# Designing a nanobody against MTH_191

The target is the putative glutamine amidotransferase MTH_191 from Methanothermobacter thermautotrophicus.

Target sequence: CGIAGVVYKDGKLHSVGADMTRMLHALQHRGPDSAGFAIYGGLGLEENDYLLNIEVKDKPGLLDMVKETVELVSPIGSDEVIPSVENHIIYRCRITLESFSQLKPLIMDIDSIDDVIVLNGSHSFEMIKDVGSVLEIADRYDTWSKKGTHAIGHTRFSTESIVDRYHAHPFQSYIIPDITVVHNGQITNYWKIREPLERKGHIFETNNDTECIVHYVADKLASGYSLEEALEQSVKDMDGPFSYIVGTPQGVGIAKDQLGLRPGVMAENDEVFAVASEEVSLREVMDTSEVEQISPGEVRVYEI

Starting nanobody, numbered sequentially along the chain: EVQLVESGGGLVQPGGSLRLSCAASGFTFSSYAMAWYRQAPGKGRELVAGISSGGNTDYADSVKGRFTISRDNAKNTLYLQMNSLRPEDTAVYYCTARIWTHSGFSDYWGQGTLVTVSS

Here is the predicted structure of the unmutated complex.
């Protein structure tokens, strides 16, 4: 598995989709498995608008059922259909909600339709995740043309247990807007972290330890922690070899476990901050001789 | 206009107690997380305690077991009960609100209230 992040310091639109595509491709050492992107800052949605990202089996009448379910809550604005593999389409639509709190219930209603899975809903970032190689996914979704201020991404050799679009990184929490996580490694005290979060009312959709991370960080942010403070506490509370990158509407954060067993490097100049599992990935977006190793237990936050 | 007004600071002896209050207006108080931060002379601001909109609390290690954060949604007021105060707790204490919007969040800060712990 490989993870990467890039932030442009001036807060303006840059070719972060192209940057992340090159960074993830450089991390991809084996045949195609899956890749995922969270590209922030470029959607340009109106204040109350969201982009829904829905996997629909390609069969008669099913997309119409999805649209009808959405339309109980919001008129559909612009939409598109992206053909995908394994007899599925990806349906994307713009909707308008009166409040953020309507988003997760709507997602759950759409998810209740057989052969339909909501990949995400968001305001400030575009999620792209699918099975296949980085370059195949980049062509399918045209990641090369995507603009933004910052992005995070993940590429992995698929696990033997589950290979699908929904379990690819990034993972997202819905208790606060637009928080995403990509992760490399394992959280070995997963049940100890998950149980308190469930008692607070967090709903886990998977048994993936990365989902545990995104709920943990979102919970701390919802309790008033800064991103840096949330990540610092996570390093104290979580066991196991891990590195993760959090995306927020304002930037990115990086955390590495106290043993520091997973590789990770970062670099920064006047214009760009970048982080990746391997140096070859960083060099796709930055020409520098000064690359830092991420230290055991290190937390780094870059907010625009 | 979001306004956060702290009160209850003062001079107290080591081992003493103080209760800080933060009166909030200009937003739907019950919908958002609130927190107390503090800043000692020559140091950066640090989180003391946070409370979610649903009432879940978290504390910095340095104050855990001594400080209690609470909120009264009917009175739009945030509280910090500070017991067993130590000289290192001397700081300006700030009430903060994190207000989430469709496009992200903004943090709002009060003017602060000074707490001095000394003999």
């Amino acid at each position: 598995c490989g993870i990467a992040g890039v932030v442009y310091k001036d807060g303006k639109l840059h070719s972060v989709g192209a940057d992340m595509t090159r960074m993830l491709h450089a991390l991809q050492h084996r045949g195609p498995d899956s890749a995922g992107f969270a590209i922030y800052g470029g959607l340009g949605l109106e204040e109350n608008d969201y982009l829904l990202n829905i996997e629909v089996k390609d069969k008669p009448g099913l997309l119409d059922m999805v649209k009808e379910t959405v339309e109980l809550v919001s008129p559909i604005g612009s939409d598109e259909v992206i053909p995908s593999v394994e007899n599925h389409i990806i349906y994307r639509c713009r909707i308008t909600l009166e409040s953020f709190s309507q988003l997760k219930p709507l997602i759950m209603d759409i998810d209740s339709i057989d052969d339909v899975i909501v990949l995400n809903g968001s305001h400030s970032f575009e999620m792209i995740k699918d099975v296949g190689s980085v370059l195949e996914i980049a062509d399918r979704y045209d990641t090369w043309s995507k603009k933004g201020t910052h992005a995070i991404g993940h590429t992995r050799f698929s696990t033997e247990s589950i290979v699908d679009r929904y379990h690819a990184h990034p993972f997202q929490s819905y208790i606060i807007p637009d928080i995403t996580v990509v992760h490399n490694g394992q959280i070995t005290n997963y049940w100890k972290i998950r149980e308190p979060l469930e008692r607070k009312g967090h709903i886990f959709e998977t048994n993936n330890d990365t989902e545990c991370i995104v709920h943990y960080v979102a919970d701390k942010l919802a309790s008033g922690y800064s991103l840096e403070e949330a990540l610092e506490q996570s390093v104290k509370d979580m066991d196991g070899p891990f590195s993760y990158i959090v995306g927020t509407p304002q930037g990115v954060g990086i955390a590495k476990d106290q043993l520091g067993l997973r590789p990770g490097v970062m670099a920064e100049n006047d214009e760009v901050f970048a982080v990746a599992s391997e140096e070859v990935s960083l060099r796709e977006v930055m020409d520098t001789s000064e690359v830092e190793q991420i230290s055991p237990g290190e937390v780094r936050v870059y907010e625009i | 206009e979001v306004q956060l007004v702290e009160s209850g600071g003062g001079l107290v002896q080591p081992g003493g107690s103080l209760r800080l209050s933060c009166a909030a207006s200009g937003f739907t108080f019950s919908s958002y997380a609130m927190a107390w931060y503090r800043q000692a002379p020559g140091k950066g601001r640090e989180l003391v305690a946070g409370i979610s909109s649903g009432g879940n609390t978290d504390y910095a290690d340095s104050v855990k077991g001594r400080f209690t954060i609470s909120r009264d949604n009917a009175k739009n007021t945030l509280y910090l009960q500070m017991n067993s105060l130590r000289p290192e707790d001397t700081a300006v204490y700030y009430c903060t609100a994190r207000i989430w919007t469709h496009s992200g969040f903004s943090d709002y800060w009060g003017q602060g209230t000074l707490v001095t712990v000394s003999s």

All structures and binding changes here are computational predictions, not measurements.

1. Ala33Leu + Ala35Glu + Asn56Asp + Trp100Lys ranks just as poorly as the starting nanobody. These mutations put a charge in each of the three binding loops (CDRs), but the binder cannot be placed reliably on the target with or without them. There are no trustworthy contacts to compare, and the starting design stays.

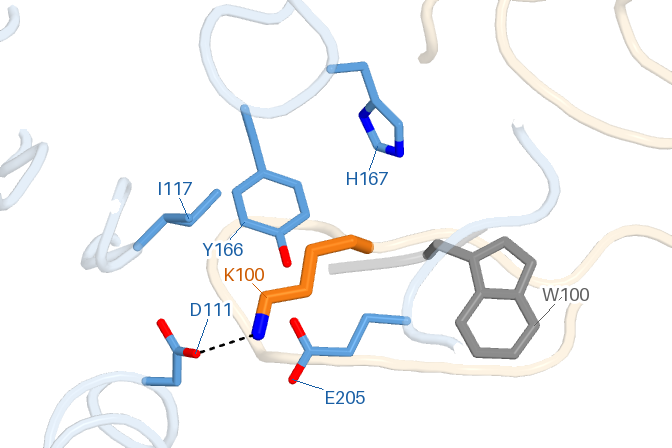
Trp100Lys, with the old binder laid onto the new pose, showing the old side chain in gray, the new one in orange and target residues Asp111, Ile117, Tyr166, His167 and Glu205 in blue. Throughout, dashed lines are the polar contacts of just the one model drawn; the text follows the consensus of the predictions, so the two can differ.

2. Gly50Asn + His102Asn + Phe105Lys leaves the ranking equally low. The variant adds an amide to CDR2 and trades two CDR3 rings for polar or charged side chains. Its position on the target remains uncertain, and the mutations are dropped.

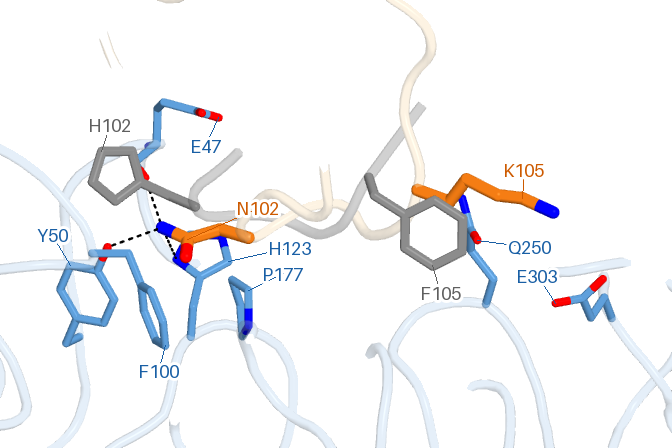
His102Asn + Phe105Lys, with target residues Glu47, Tyr50, Phe100, His123, Pro177, Gln250 and Glu303.

3. Thr96Val + Phe105Tyr + Ser106Thr + Asp107Gln ranks far higher and becomes the best design so far. The binder now has a credible placement, with the backbone of its Tyr105 hydrogen bonding to Gln250 in a target loop. The other three new residues make no lasting contact. Removing a negative charge or reshaping the base of CDR3 may help the loop settle, but no single mutation can take the credit. Even the Tyr105 bond does not use the newly added hydroxyl.

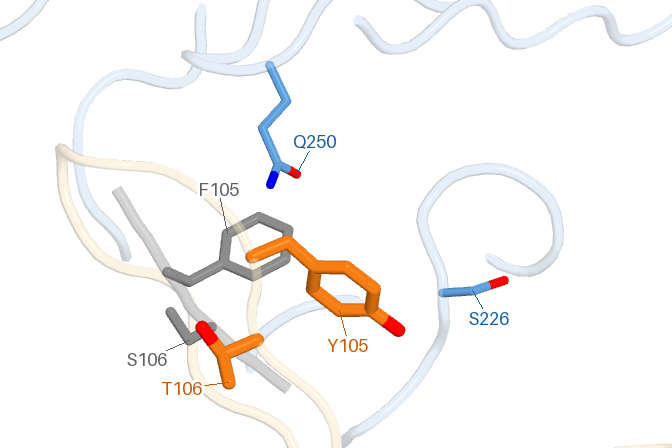
Phe105Tyr + Ser106Thr, with target residues Ser226 and Gln250.

4. With Ala33Ile + Ala35Ser in CDR1, the modelled interaction gets stronger, and both mutations are kept. Binder Ala33 only grazed target Ala222, Ser223 and Gly224, where a helix runs into a loop. The larger, nonpolar isoleucine rests against Ala222, while binder Ser35 skims Gly224 as alanine did. Elsewhere, binder Tyr105 gains a hydrogen bond to target Glu303, but the binder loses Ile51's backbone bond to target Ser223, Arg98's salt bridge to target Glu229 and Trp100's contact with target Ile179. A closer fit at the helix end could explain the gain, though either mutation may be responsible.

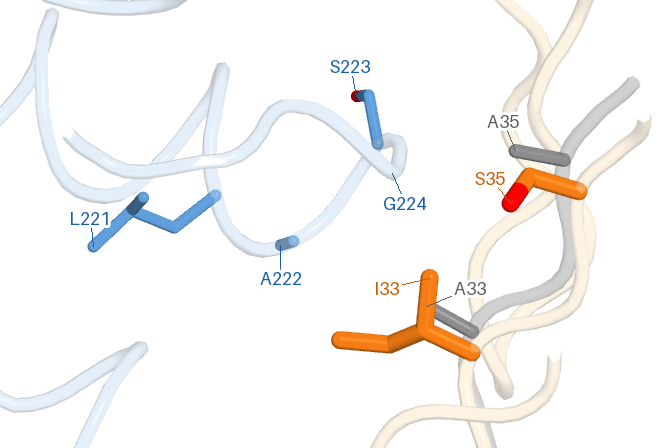
Ala33Ile + Ala35Ser, with target residues Leu221, Ala222, Ser223 and Gly224.

5. Ile33Ala + Thr106Ser + Gln107Ser ranks about level with the best design so far and is not kept. Isoleucine's packing against target Ala222 gives way to light contact along Leu221 to Gly224, while binder Arg98 comes to lie against target Tyr225. Binder positions 106 and 107 have no stable contact before or after. Ile33 therefore looks dispensable here, perhaps because the arginine compensates.

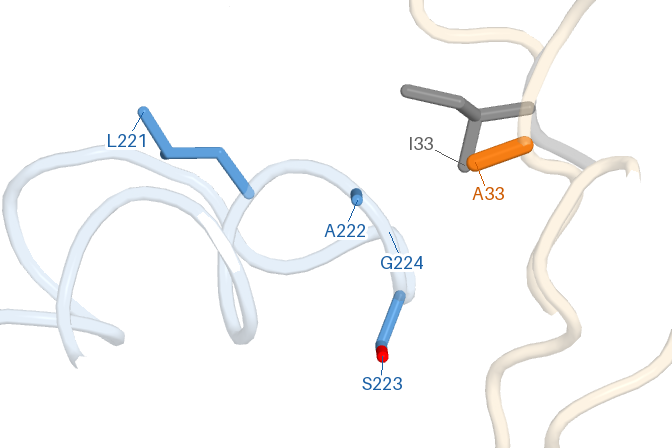
Ile33Ala, with target residues Leu221 through Gly224.

6. Ile33Ala + Trp100Phe leaves the modelled interaction essentially unchanged, so the best design so far stands. At binder position 100 in CDR3, phenylalanine sits against target Ile176 and Leu221 just as tryptophan did, suggesting that a smaller aromatic ring can cover this hydrophobic patch. Binder Ala33 again makes only glancing contact. That loss may be offset by binder Ile51 regaining its backbone bond to target Ser223 and binder Arg98 meeting target Tyr225.

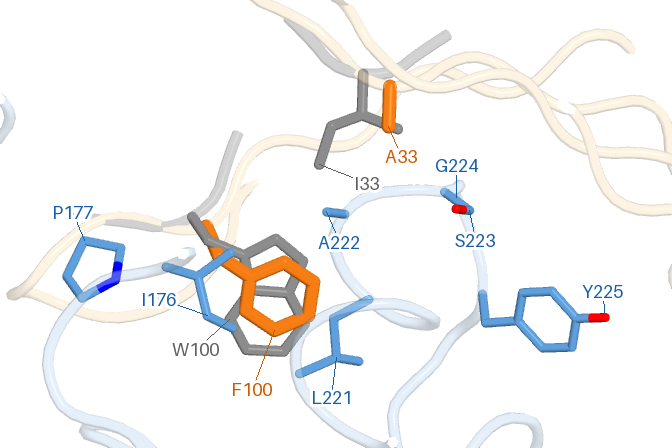
Ile33Ala + Trp100Phe, with target residues Ile176, Pro177 and Leu221 through Tyr225.

7. Ser52Phe + Thr101Trp is expected to be a far weaker binder and is discarded. Binder Ser52 in CDR2 had brushed target Ala222, and Thr101 in CDR3 had brushed target Pro177 and Pro249. With large rings at both positions, the nanobody no longer has a dependable placement. Crowding at one or both sites is a plausible cause, since a light contact need not mean there is room to fill.

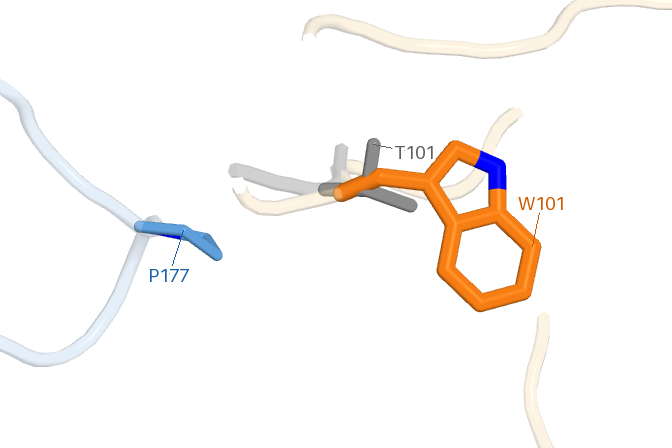
Thr101Trp, with target residue Pro177.

8. Ile33Ala + Thr106Ser makes no real difference to the ranking and is not carried forward. This time binder Ala33 nestles against target Ser223, replacing isoleucine's contact with Ala222, and binder Arg98 again leans on target Tyr225. Binder position 106 still has no consistent partner. The helix end seems to accept more than one packing arrangement.

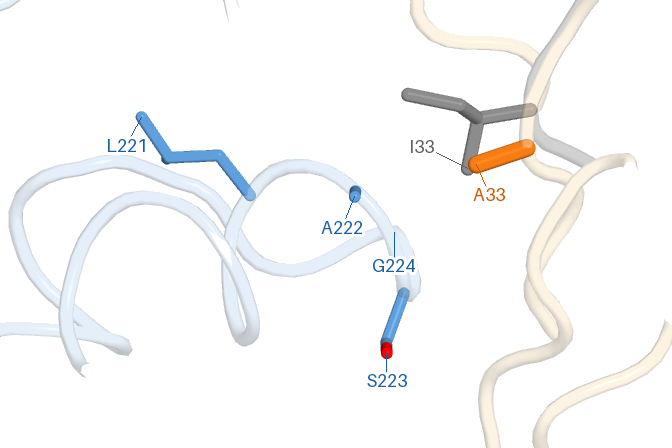
Ile33Ala, with the target's Leu221, Ala222, Ser223 and Gly224.

9. For Ser31Asp + Ser103Glu + Thr106Ser, the ranking also holds steady, and the best design so far is unchanged. Binder positions 31 and 106 remain unengaged, and Glu103, like the serine before it, only skims target Pro249 and Gln250. Neither new acid finds a salt bridge. The binder loses hydrogen bonds from His102 to the target's Glu47 backbone and from Tyr105 to target Glu303, and its Asp58 approaches the similarly charged target Asp219. These changes look unfavorable, so the contacts do not explain the level result.

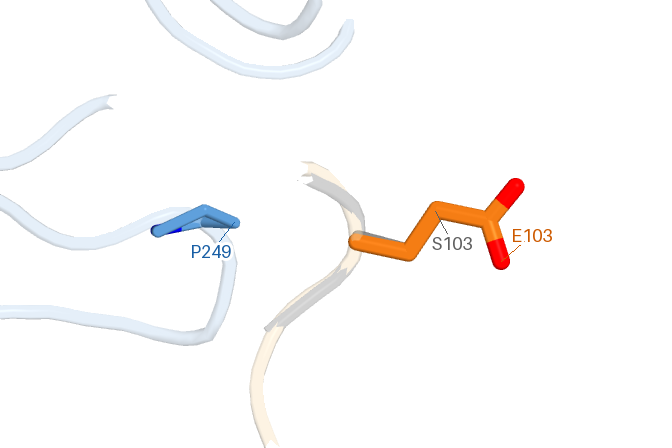
Ser103Glu, with target residue Pro249.

10. Ser53Thr + Gly54Ser is expected to be a stronger binder and becomes the best design so far. Neither CDR2 position holds a contact with the target, before or after. Binder Tyr105 loses its hydrogen bond to target Glu303, and binder Asp58 moves near target Asp219, so the contacts offer no reason for the gain. One possibility is that a branched threonine and the loss of a flexible glycine steady the loop.

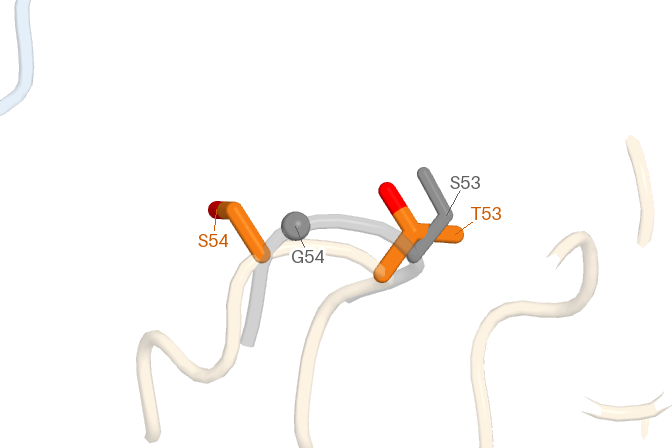
Ser53Thr + Gly54Ser, with no target residue close enough to be drawn.

11. Ile33Ala + Thr106Ser, now tried with the altered CDR2, ranks slightly lower and is dropped. In this background binder Ile33 lies against both target Ala222 and Ser223, whereas alanine makes only faint contact along Leu221 to Gly224. Binder Ile51 recovers its backbone bond to target Ser223, and position 106 stays uninvolved. The same pair was neutral in variant 8, so isoleucine may matter a little more now that it covers more of the helix end.

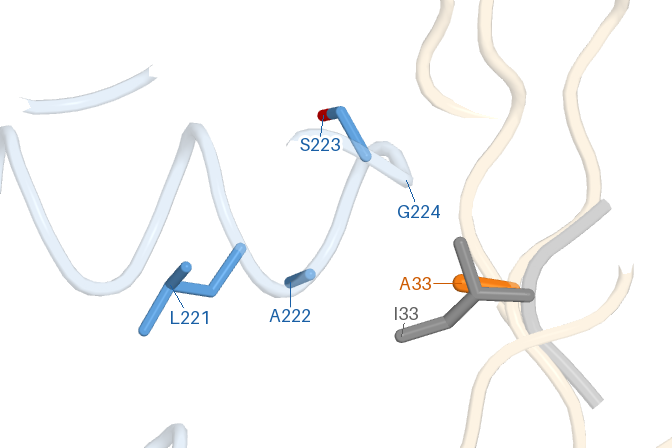
Ile33Ala, beside target residues Leu221 through Gly224.

12. Ser35Gln alone makes the modelled interaction far weaker, so serine stays. Binder Ser35 sits just within reach of target Gly224, and with glutamine there the complex can no longer be predicted with confidence. Glycine lets a partner come very close to the backbone, and the longer side chain probably obstructs that approach. This fits with both alanine and serine being tolerated here.

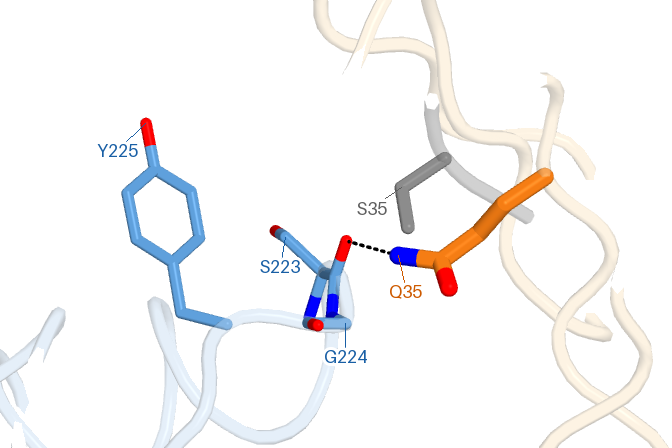
Ser35Gln, with target residues Ser223, Gly224 and Tyr225.

13. Ser31Asp + Ile33Val + Thr106Ser ranks a little lower and is set aside. Binder Val33 keeps isoleucine's contacts with target Ala222 and Ser223, while positions 31 and 106 still form none that persist. Binder Tyr105 regains its hydrogen bond to target Glu303, and binder Asp58 moves away from target Asp219, both seemingly helpful. Valine's smaller surface might account for the dip, but so might Thr106Ser, which variant 11 shares.

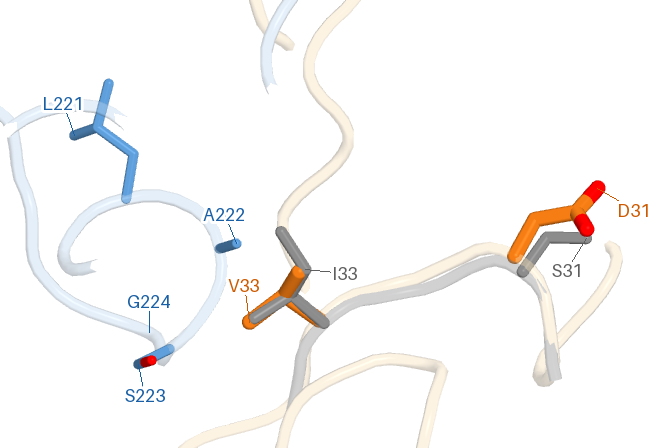
Ser31Asp + Ile33Val, with target residues Leu221 through Gly224.

14. Gly104Leu is expected to be a weaker binder, and glycine is retained. In CDR3, Gly104 lightly touched target Pro249 and Gln250, while leucine only grazes Gln250. The backbone hydrogen bond from binder Tyr105 to Gln250 is replaced by one from binder Ser103, and binder Asp58 no longer sits near target Asp219. The shifted bond suggests that leucine distorts a loop shape that glycine allows, with no extra packing in return.

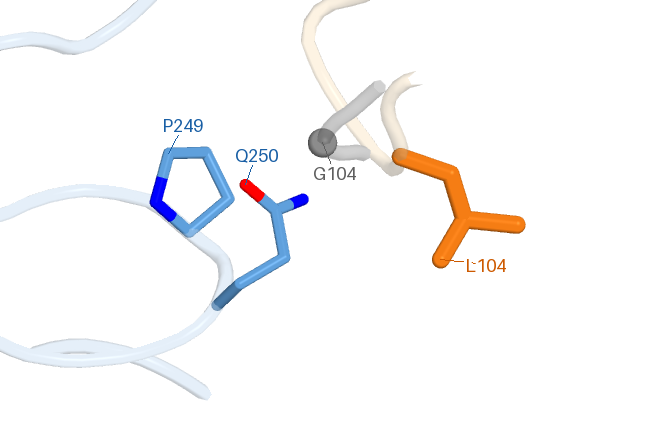
Gly104Leu, with target residues Pro249 and Gln250.

The best design overall is variant 10, which carries Ala33Ile + Ala35Ser + Ser53Thr + Gly54Ser + Thr96Val + Phe105Tyr + Ser106Thr + Asp107Gln. It ranks far higher than the start, and its interface is predicted with confidence.

Final sequence: EVQLVESGGGLVQPGGSLRLSCAASGFTFSSYIMSWYRQAPGKGRELVAGISTSGNTDYADSVKGRFTISRDNAKNTLYLQMNSLRPEDTAVYYCVARIWTHSGYTQYWGQGTLVTVSS

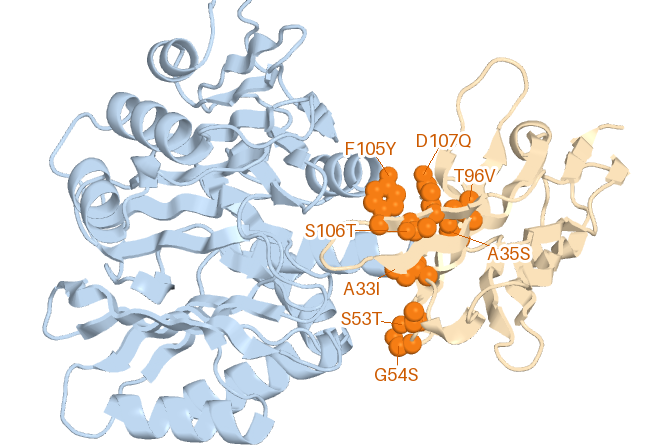
The final complex, with the target in pale blue, the binder in pale orange and side chains that differ from the start as orange spheres.

The predictions favor a binder that fits closely around the target stretch from Lys220 to Glu229. Binder Ile33 covers target Ala222 and Ser223, although variants with alanine or valine there lose little or nothing. From the framework, Leu47 lies against target Tyr225, and Tyr37 both contacts and hydrogen bonds to target Glu229. An acid at binder position 58 forms a salt bridge with target Lys220 and a hydrogen bond with Tyr225, despite the nearby Asp219. Binder Arg98 bonds to the target's Gly224 backbone and rests on Ser226. Positions 37, 47, 58 and 98 were never varied, so their importance is inferred from contacts alone.

Further along CDR3, the favored designs have an aromatic residue at 100, tryptophan or phenylalanine, over target Ile176 and Leu221. Binder His102 offers a polar ring against target His123, along with hydrogen bonds to target Glu47, His123 and Ser124. Binder Tyr105 holds target Gln250 through packing and a backbone bond.

The predictions also favor keeping Val96, Tyr105, Thr106 and Gln107 as a group and Thr53 and Ser54 as a pair, though most of these binder residues have no lasting target contact. Above all, they argue against added bulk where the binder only just meets the target: keep position 35 small, keep glycine at 104, and avoid placing large aromatic rings at 52 and 101 together.